# Mutating a nanobody against a DUF4286 family protein

The target, a DUF4286 family protein from Bacteroides sp.: MMTIFNTTFFFAEAIAEKLRAELRTHWLKASTSLGVLPPLVLRMDAEEGVCRLAIQTYLQSPVEAERFEQEIASVLISYLTSMFGPEQFTAFSTIMEETEL

The starting nanobody (VHH): DVQLVESGGGLVQAGGSLRLSCAASGFTVNDYDMYWGRQAPGKGREWVSGIYRRSSNTAYASSVKGRFTISRDNAKNTLYLQMNNLKPEDTALYYCVKQNPSGAGGLSLGEDGFYWGQGTQVTVSS

Modelled complex:
């Protein structure tokens, strides 16, 4: 059973180039190293000046997803918040598990 | 109903200290990213500090780093800002701020993505 740590990033277009570089250097590197599958990076259409991306990290269990949140996500989100401020950057994470209909 | 009540502001000499409190009701503080913001006279709002939900990780604006400390007391459902070595430029109305995720769509960067308290005044005299 696959567990997904999904984070959606909301950010101003003005910081988009720098934010994407920071996510590539830090977030995506962690997701690739710790995930059991390559992470997915998903773009959503921008709303007037606000860009949206999701990064999905594939983990073995909810326990591993909680660990990823505490050791990786909380640290990196705090770092990015310090860099850009919450008026220009915020993120929201959800732990999801694969299921059947 | 969500309510944020800030207190602890006042008049203080430069170099002094104050501790602000934010009593929260209607939600569990530990479940959301929380922040302090401020607005100086004649200026726009600016963020000051943040604390990540369910963790000890914090963020600070460069202007306050090393002088201000955000913390959370889950038993009291209260957020704090310890302000040390205060400067006249720290004079502002200080707000407690809650991240406000929408049910269906997630977050917004605008004011609808955050819930702001009424604020507590901090005045630093030279």
């Amino acid at each position: 059973m696959m567990t997904i740590f999904n984070t959606t990033f909301f950010f101003a277009e003005a910081i988009a180039e720098k934010l994407r570089a920071e996510l590539r250097t830090h977030w995506l590197k962690a997701s690739t190293s710790l995930g059991v599958l390559p992470p997915l990076v998903l773009r959503m259409d921008a709303e007037e000046g606000v860009c949206r991306l999701a990064i999905q990290t594939y983990l073995q269990s909810p326990v591993e997803a909680e660990r990823f949140e505490q050791e990786i996500a909380s640290v990196l989100i705090s770092y990015l918040t310090s860099m850009f401020g919450p008026e220009q950057f915020t993120a929201f994470s959800t732990i999801m598990e694969e299921t059947e209909l | 109903d969500v309510q944020l009540v800030e207190s602890g502001g006042g008049l203080v000499q430069a170099g002094g200290s104050l501790r602000l409190s934010c009593a929260a009701s209607g939600f569990t503080v530990n479940d959301y990213d929380m922040y302090w913001g401020r607005q100086a006279p004649g200026k726009g709002r600016e963020w000051v500090s943040g604390i990540y939900r369910r963790s000890s990780n914090t963020a600070y604006a460069s202007s306050v780093k090393g002088r201000f400390t955000i913390s959370r007391d889950n038993a009291k459902n209260t957020l704090y800002l310890q302000m040390n070595n205060l400067k006249p430029e720290d004079t502002a109305l200080y707000y407690c701020v809650k991240q406000n995720p929408s049910g269906a769509g997630g977050l917004s960067l605008g004011e609808d993505g955050f819930y702001w308290g009424q604020g507590t005044q901090v005045t630093v005299s030279s």

The site had a helical part, including target E69, S74, I77, S78, T81 and S82, and a strand part, including target F10, F11, V50 and F89 to S93. A loop carrying target P86 linked them. Numbering is sequential along each chain and follows no antibody scheme.

All structures and binding effects described here were computed, not measured. Each round introduced mutations into the baseline, the best nanobody up to that point.

## The outer contacts and CDR3

Round 1 combined R54S in CDR2 with F114L in CDR3. The backbone of R54 had hydrogen-bonded to target Q70, and F114 had rested against target P86. Predicted affinity was much lower, and the baseline stayed. No reliable complex emerged. Leucine may have covered the proline less well than a flat aromatic ring, but either mutation could have been responsible.

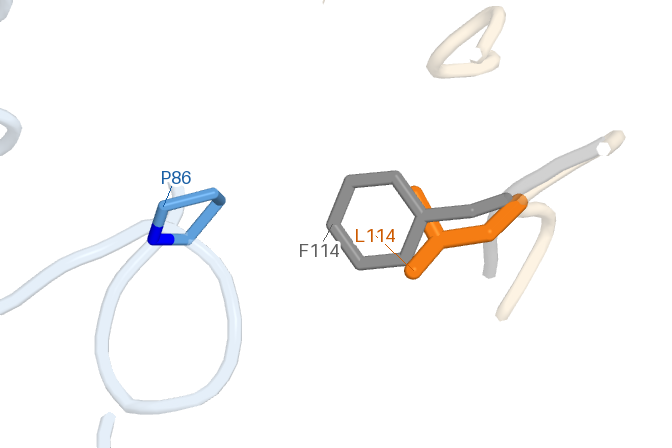
F114L near target P86, with the old side chain in gray, the new one in orange and target residues in blue. Dashes in these pictures mark polar contacts in a single prediction; some don't hold up in repeat predictions, and the text doesn't count them.

Round 2 made two CDR3 mutations, S102P and L107K. S102 had lacked a steady partner, while L107 had lain against target F10, T90 and F92. Predicted affinity rose, and the pair entered the baseline. P102 now packed against target F10 and F92, and K107 formed a salt bridge with target E48. Binder S108 also gained contact with F10, although binder Q99 lost its hydrogen bond to target T90. Proline plausibly took over the aromatic surface while lysine reached an acidic neighbor, but their contributions were not separated.

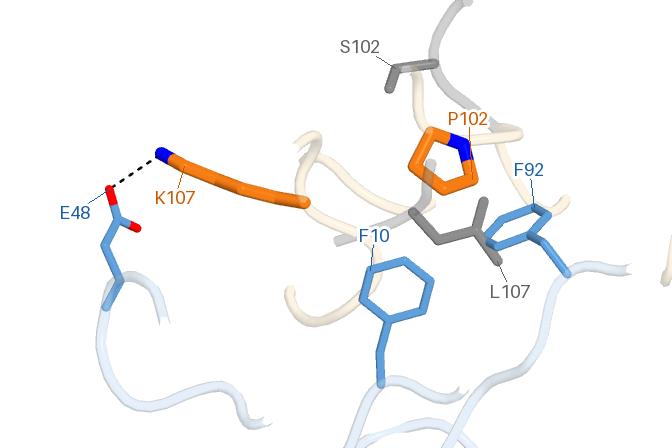
L107K and S102P with target F10, E48 and F92.

## Where CDR2 meets the helix and CDR3 meets the strands

Round 3 paired N57R with S108L. In CDR2, N57 had hydrogen-bonded to target S74 and touched V75; in CDR3, S108 had touched target F10 and hydrogen-bonded to T90. The pair was expected to hurt binding severely and was discarded. The model could not place the nanobody with confidence. Both mutations enlarged a compact polar residue, so crowding at either position was a possible cause.

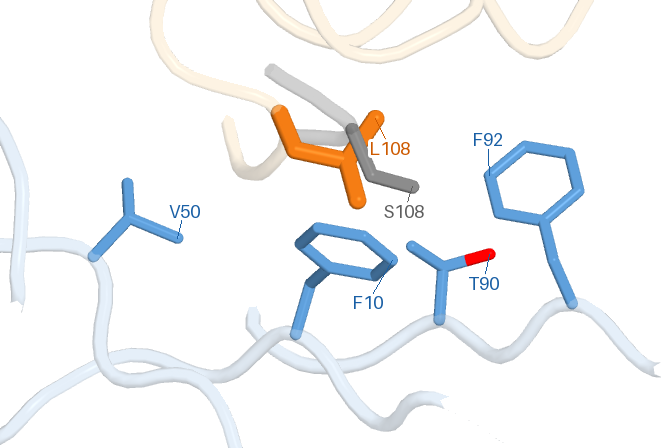
S108L among target F10, V50, T90 and F92.

Round 4 tested Y52S alone. This CDR2 tyrosine had hydrogen-bonded to target E69 and packed against E69, S74 and I77. Predicted affinity was lower, so tyrosine stayed. S52 and the backbone of binder N57 each bonded to target S78, while binder R54 lost its backbone bond to target Q70. The new bonds apparently could not replace a ring that covered the helix and carried its hydroxyl out to E69.

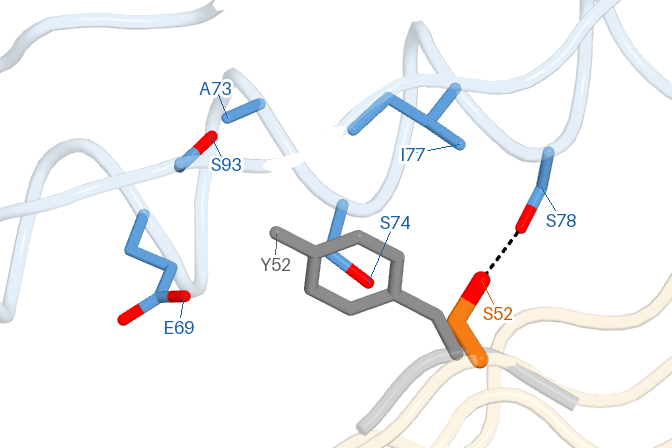
Y52S beside target E69, S74, I77 and S78.

Round 5 introduced Q99N and L109P in CDR3. Q99 had hydrogen-bonded to the backbone of target A91, and L109 had nestled among target F10, F11, V50, Q88, F89 and T90. Predicted affinity fell sharply, and neither mutation was kept. No dependable binding mode was found. The shorter asparagine may have fallen short of the strand, or proline may have bent the loop and underfilled this largely hydrophobic patch.

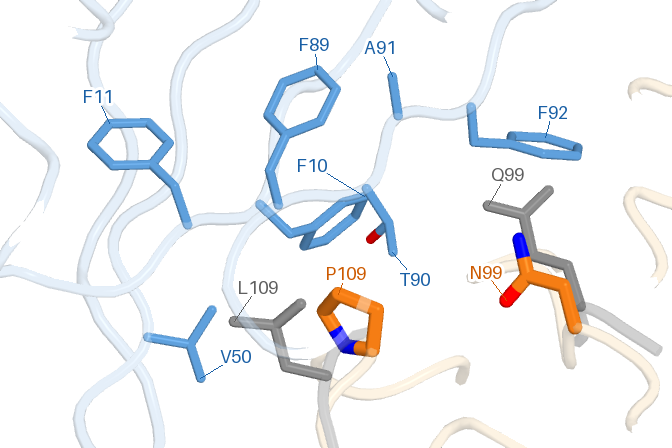
L109P and Q99N with target F10, F11, V50, F89 and A91.

Round 6 made the single mutation S108W, replacing the serine that lay against target F10 and bonded to T90. It was expected to hurt greatly, and the baseline stood. The complex could no longer be modelled convincingly. The indole was probably too bulky for a position so close to the strands, a reading consistent with the leucine variant of round 3.

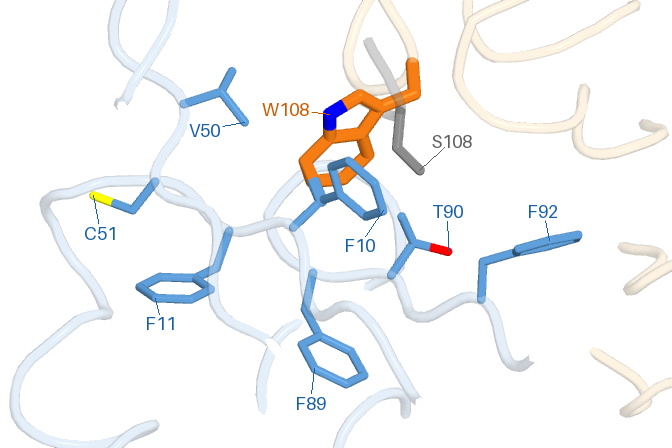
S108W among target F10, F11, V50, T90 and F92.

Round 7 combined N57T, P101N and P102D. N57 had engaged target S74 and V75, P101 had packed against target F92, and P102 against both F10 and F92. The variant had far lower predicted affinity and was set aside. Its placement on the target was uncertain. Exchanging the prolines for polar residues may have loosened CDR3 and weakened its fit to the aromatic rings, though threonine could also have disturbed the helix contact.

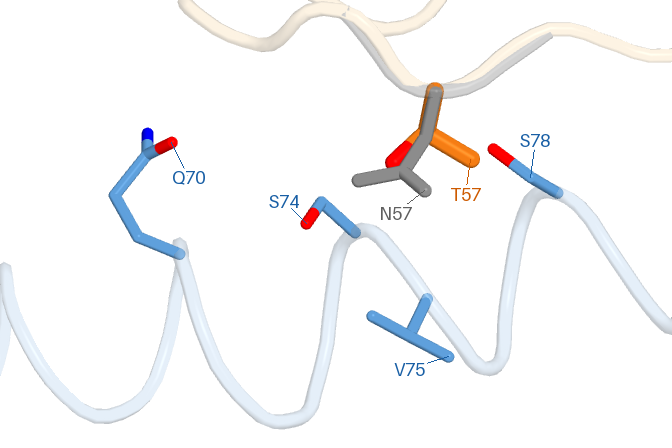
N57T near target Q70, S74, V75 and S78.

Round 8 brought together R53W and L109I. In CDR2, R53 had formed a salt bridge with target E69 and a hydrogen bond to the backbone of S93; L109 had occupied the patch around target F10, V50 and F89. A large drop in predicted affinity followed, leaving the baseline unchanged. The model settled on no credible pose. Tryptophan could not supply the charge pairing, and isoleucine branches closer to the backbone than leucine, so either might have spoiled the fit.

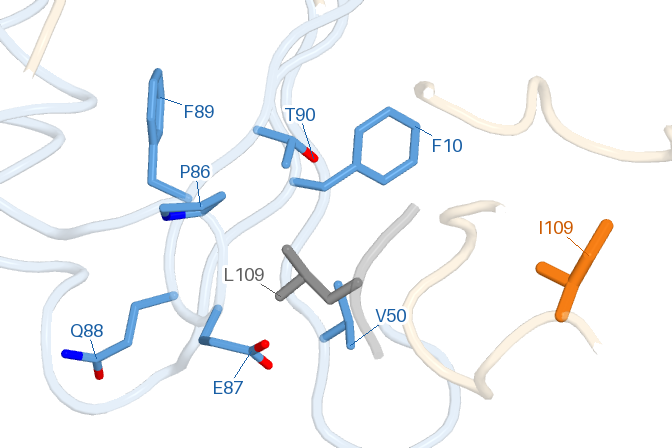
L109I with target F10, V50, Q88, F89 and T90.

Round 9 introduced V29F, T58A and L109M. V29 in CDR1 had made no lasting target contact, T58 in CDR2 had only grazed target S78 and S82, and L109 had filled the hydrophobic patch. Predicted affinity was higher, and all three were carried forward. F29 remained off the interface and A58 stayed marginal. M109 kept the leucine's partners except target T90, and the backbone of binder N57 gained a bond to target S78. Flexible methionine may have fitted the patch more comfortably, but the contacts did not reveal which mutation helped.

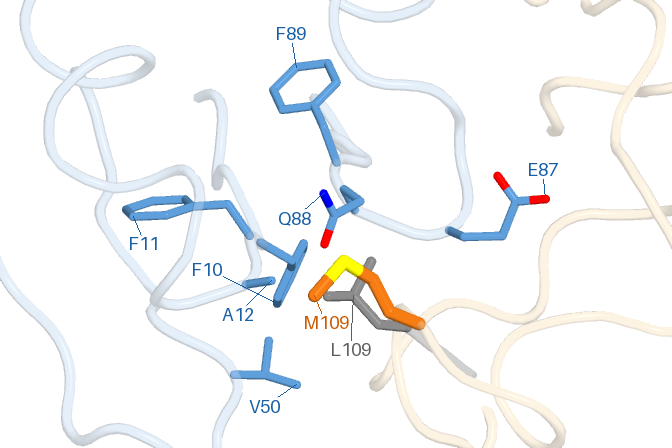
L109M among target F10, F11, V50, Q88 and F89.

## CDR2 and the surface around target E69

Round 10 paired Y52I with A58G. Y52 had spanned target E69, S74 and I77, whereas A58 had just brushed target S78 and S82. The mutations were expected to hurt badly and were dropped. No well-defined complex was obtained. Isoleucine lacked the hydroxyl that bonded to E69, and glycine may have made the end of CDR2 more mobile.

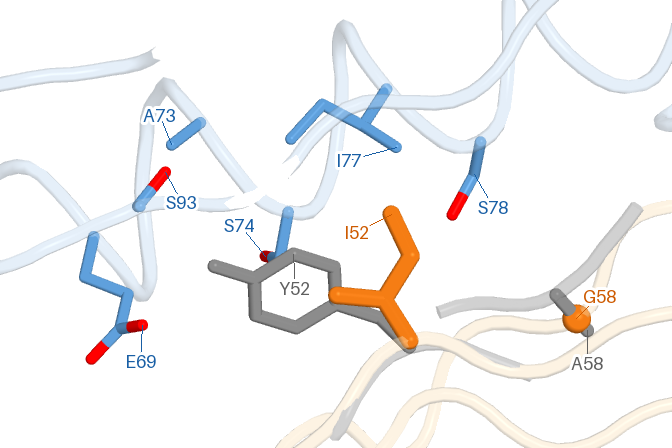
Y52I and A58G with target E69, S74, I77 and S78.

Round 11 combined R53P, S55P and Q99L. R53 had bridged target E69 and S93, S55 had lightly touched target Q70 and S74, and Q99 had bonded to the backbone of target A91. Predicted affinity was far lower, so the baseline was retained. The docking arrangement became unreliable. The variant removed hydrogen-bonding side chains from both loops, and the prolines may also have distorted CDR2.

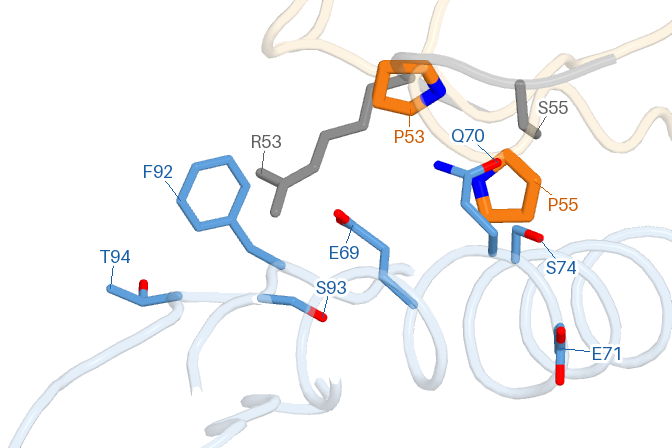
R53P and S55P near target E69, Q70, S74 and S93.

Round 12 made Y52F, R53Q and M109L. Y52 and R53 had both bonded to target E69, and M109 had sat against target F10, F11, V50, Q88 and F89. The set lowered predicted affinity steeply and was not adopted. No trustworthy pose remained. Since leucine had served at position 109 in earlier baselines, the likelier cause was the loss of the tyrosine hydroxyl, the arginine charge, or both.

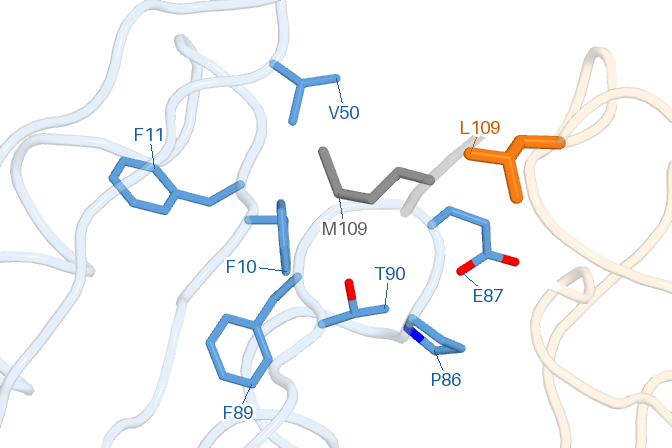
M109L with target F10, F11, V50, F89 and T90.

Round 13 paired R53Y with S108G. R53 had held target E69 and S93, while S108 had touched target F10 and bonded to T90 through its backbone. Predicted affinity was much lower, and both original residues stayed. Y53 still hydrogen-bonded to E69, but the salt bridge and the S93 contacts were gone. G108 kept the backbone bond to T90 and lost F10. A neutral hydrogen bond was probably a poor substitute for the charge pair, although glycine may have shared the blame.

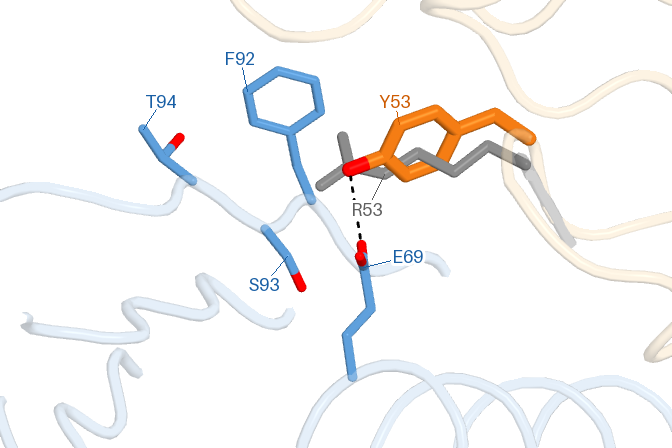
R53Y beside target E69, F92, S93 and T94.

## CDR1 and its neighboring loops

Round 14 tested Y32V alone, at a CDR1 position with no persistent target contact. The mutation was expected to help and joined the baseline. V32 had no steady partner on the target either, so the contacts did not explain the gain. An indirect effect on loop shape was one possibility.

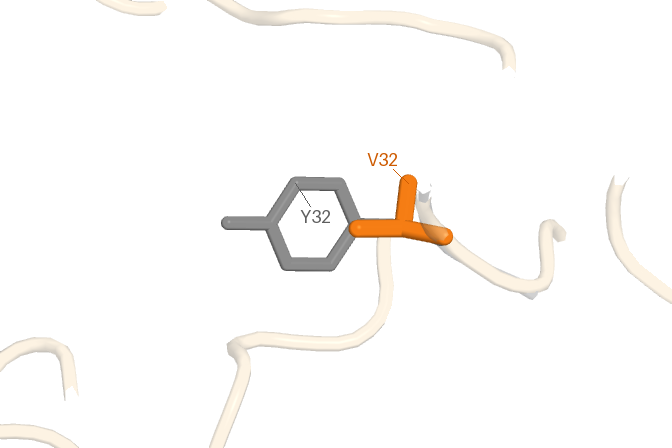
Y32V, with no target residue close enough to be drawn.

Round 15 combined Y35F, S55T and A59Q. Y35 had packed against target P86, S55 had skimmed target Q70 and S74, and A59 had lain against target T81 and S82. Predicted affinity dropped greatly, and the variant was rejected. The nanobody adopted a different pose, with F35 on target F10, T90 and F92, Q59 on F92, and T55 without a steady partner. Glutamine may have been too large for the alanine's place against the helix, though it was not tested alone.

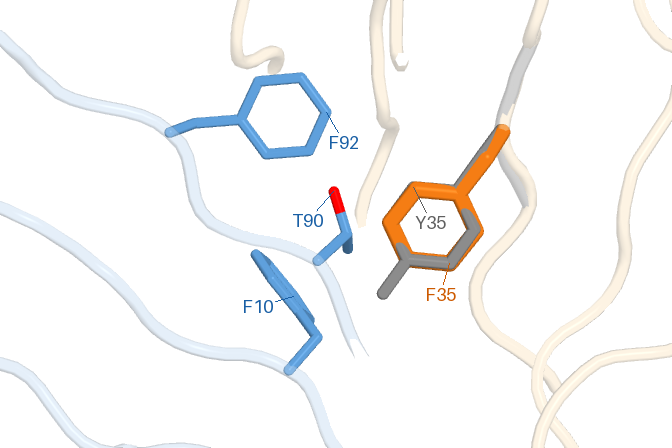
Y35F with target F10, T90 and F92.

Round 16 isolated P102D, at the CDR3 proline that packed against target F10 and F92. It was expected to hurt severely, and proline remained. The model offered no convincing complex. Serine had supported a pose in the starting design, so the loss of proline was probably not the whole explanation; a negative charge beside the aromatic rings was likely costly. This mutation could also have accounted for round 7.

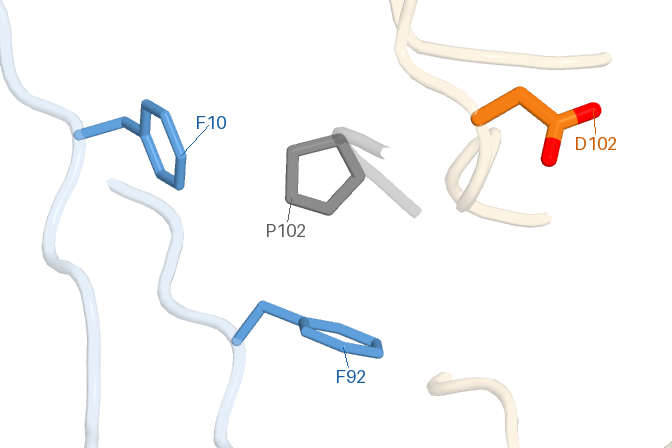
P102D beside target F10 and F92.

Round 17 introduced Y35F, R53W and S55G. Y35 had contacted target P86, R53 had engaged target E69 and S93, and S55 had made only glancing contact with the helix. Predicted affinity was far below that of the baseline, which was kept. The nanobody's position could not be resolved. As in round 8, tryptophan removed the charge facing E69, a plausible cause that the accompanying mutations left unproven.

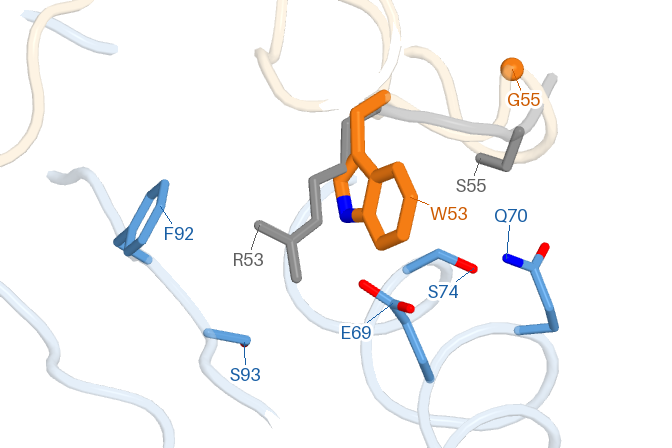
R53W and S55G near target E69, Q70, S74 and S93.

Round 18 made D31L, Y52I and R54S. D31 had grazed target F92, Y52 had engaged target E69, S74 and I77, and R54 had by now formed its own salt bridge with E69. Predicted affinity fell by a wide margin, and the mutations were discarded. L31 remained peripheral, I52 packed against target S74, I77 and S78, and S54 had no steady contact. Binder N57 lost its bond to S78, and binder M109 lost target F89. Nonpolar packing on the helix apparently did not compensate for the bonds lost at E69.

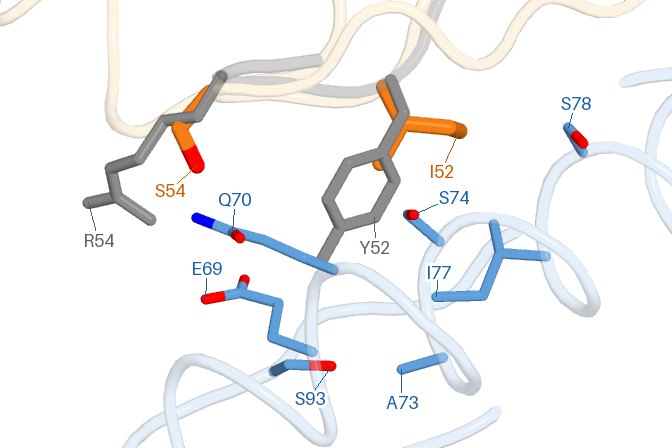
Y52I and R54S with target E69, Q70, S74, I77 and S78.

## The assembled interface

The best design was the baseline established in round 14: DVQLVESGGGLVQAGGSLRLSCAASGFTFNDVDMYWGRQAPGKGREWVSGIYRRSSNAAYASSVKGRFTISRDNAKNTLYLQMNNLKPEDTALYYCVKQNPPGAGGKSMGEDGFYWGQGTQVTVSS

It carried V29F, Y32V, T58A, S102P, L107K and L109M. Its interface was modelled with confidence, and its predicted affinity was much higher than at the start. The salt bridge from K107 to target E48, seen in round 2, was not among its final contacts.

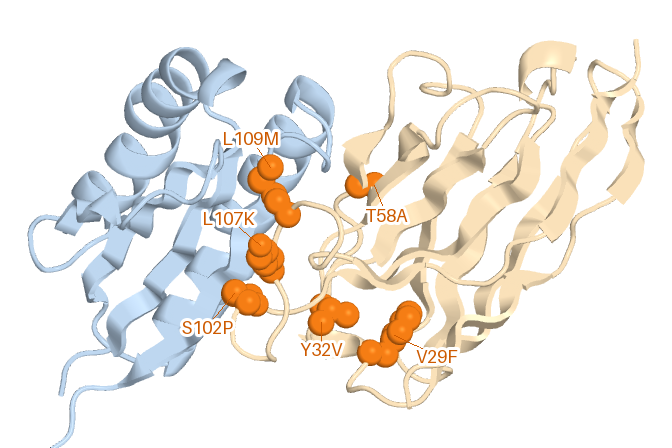
The final complex, with the target in pale blue, the nanobody in pale orange and side chains that differ from the start as orange spheres.

## What the target wants from a binder

On the helix, the predictions favored surrounding target E69 with a hydrogen-bonding aromatic residue, binder Y52, and positive charges, binder R53 and R54. The tyrosine had the most direct support, since the arginines were only ever replaced alongside other mutations. Compact N57 and A59 lay close against the helix, while binder Y35, W47 and F114 covered target P86 with aromatic rings.

On the strands, the predictions favored prolines at binder positions 101 and 102 against target F92 and F10, a glutamine at 99 reaching the backbone of target A91, and a small serine at 108. Methionine or leucine at 109 suited the patch around target F10, F11, V50 and F89. Away from the target, valine was preferred to tyrosine at binder position 32.

The clearest things to avoid, each predicted to hurt on its own, were a small serine at 52, an acidic aspartate at 102 and a bulky tryptophan at 108. Every variant that gave up a side-chain bond to target E69 also had lower predicted affinity.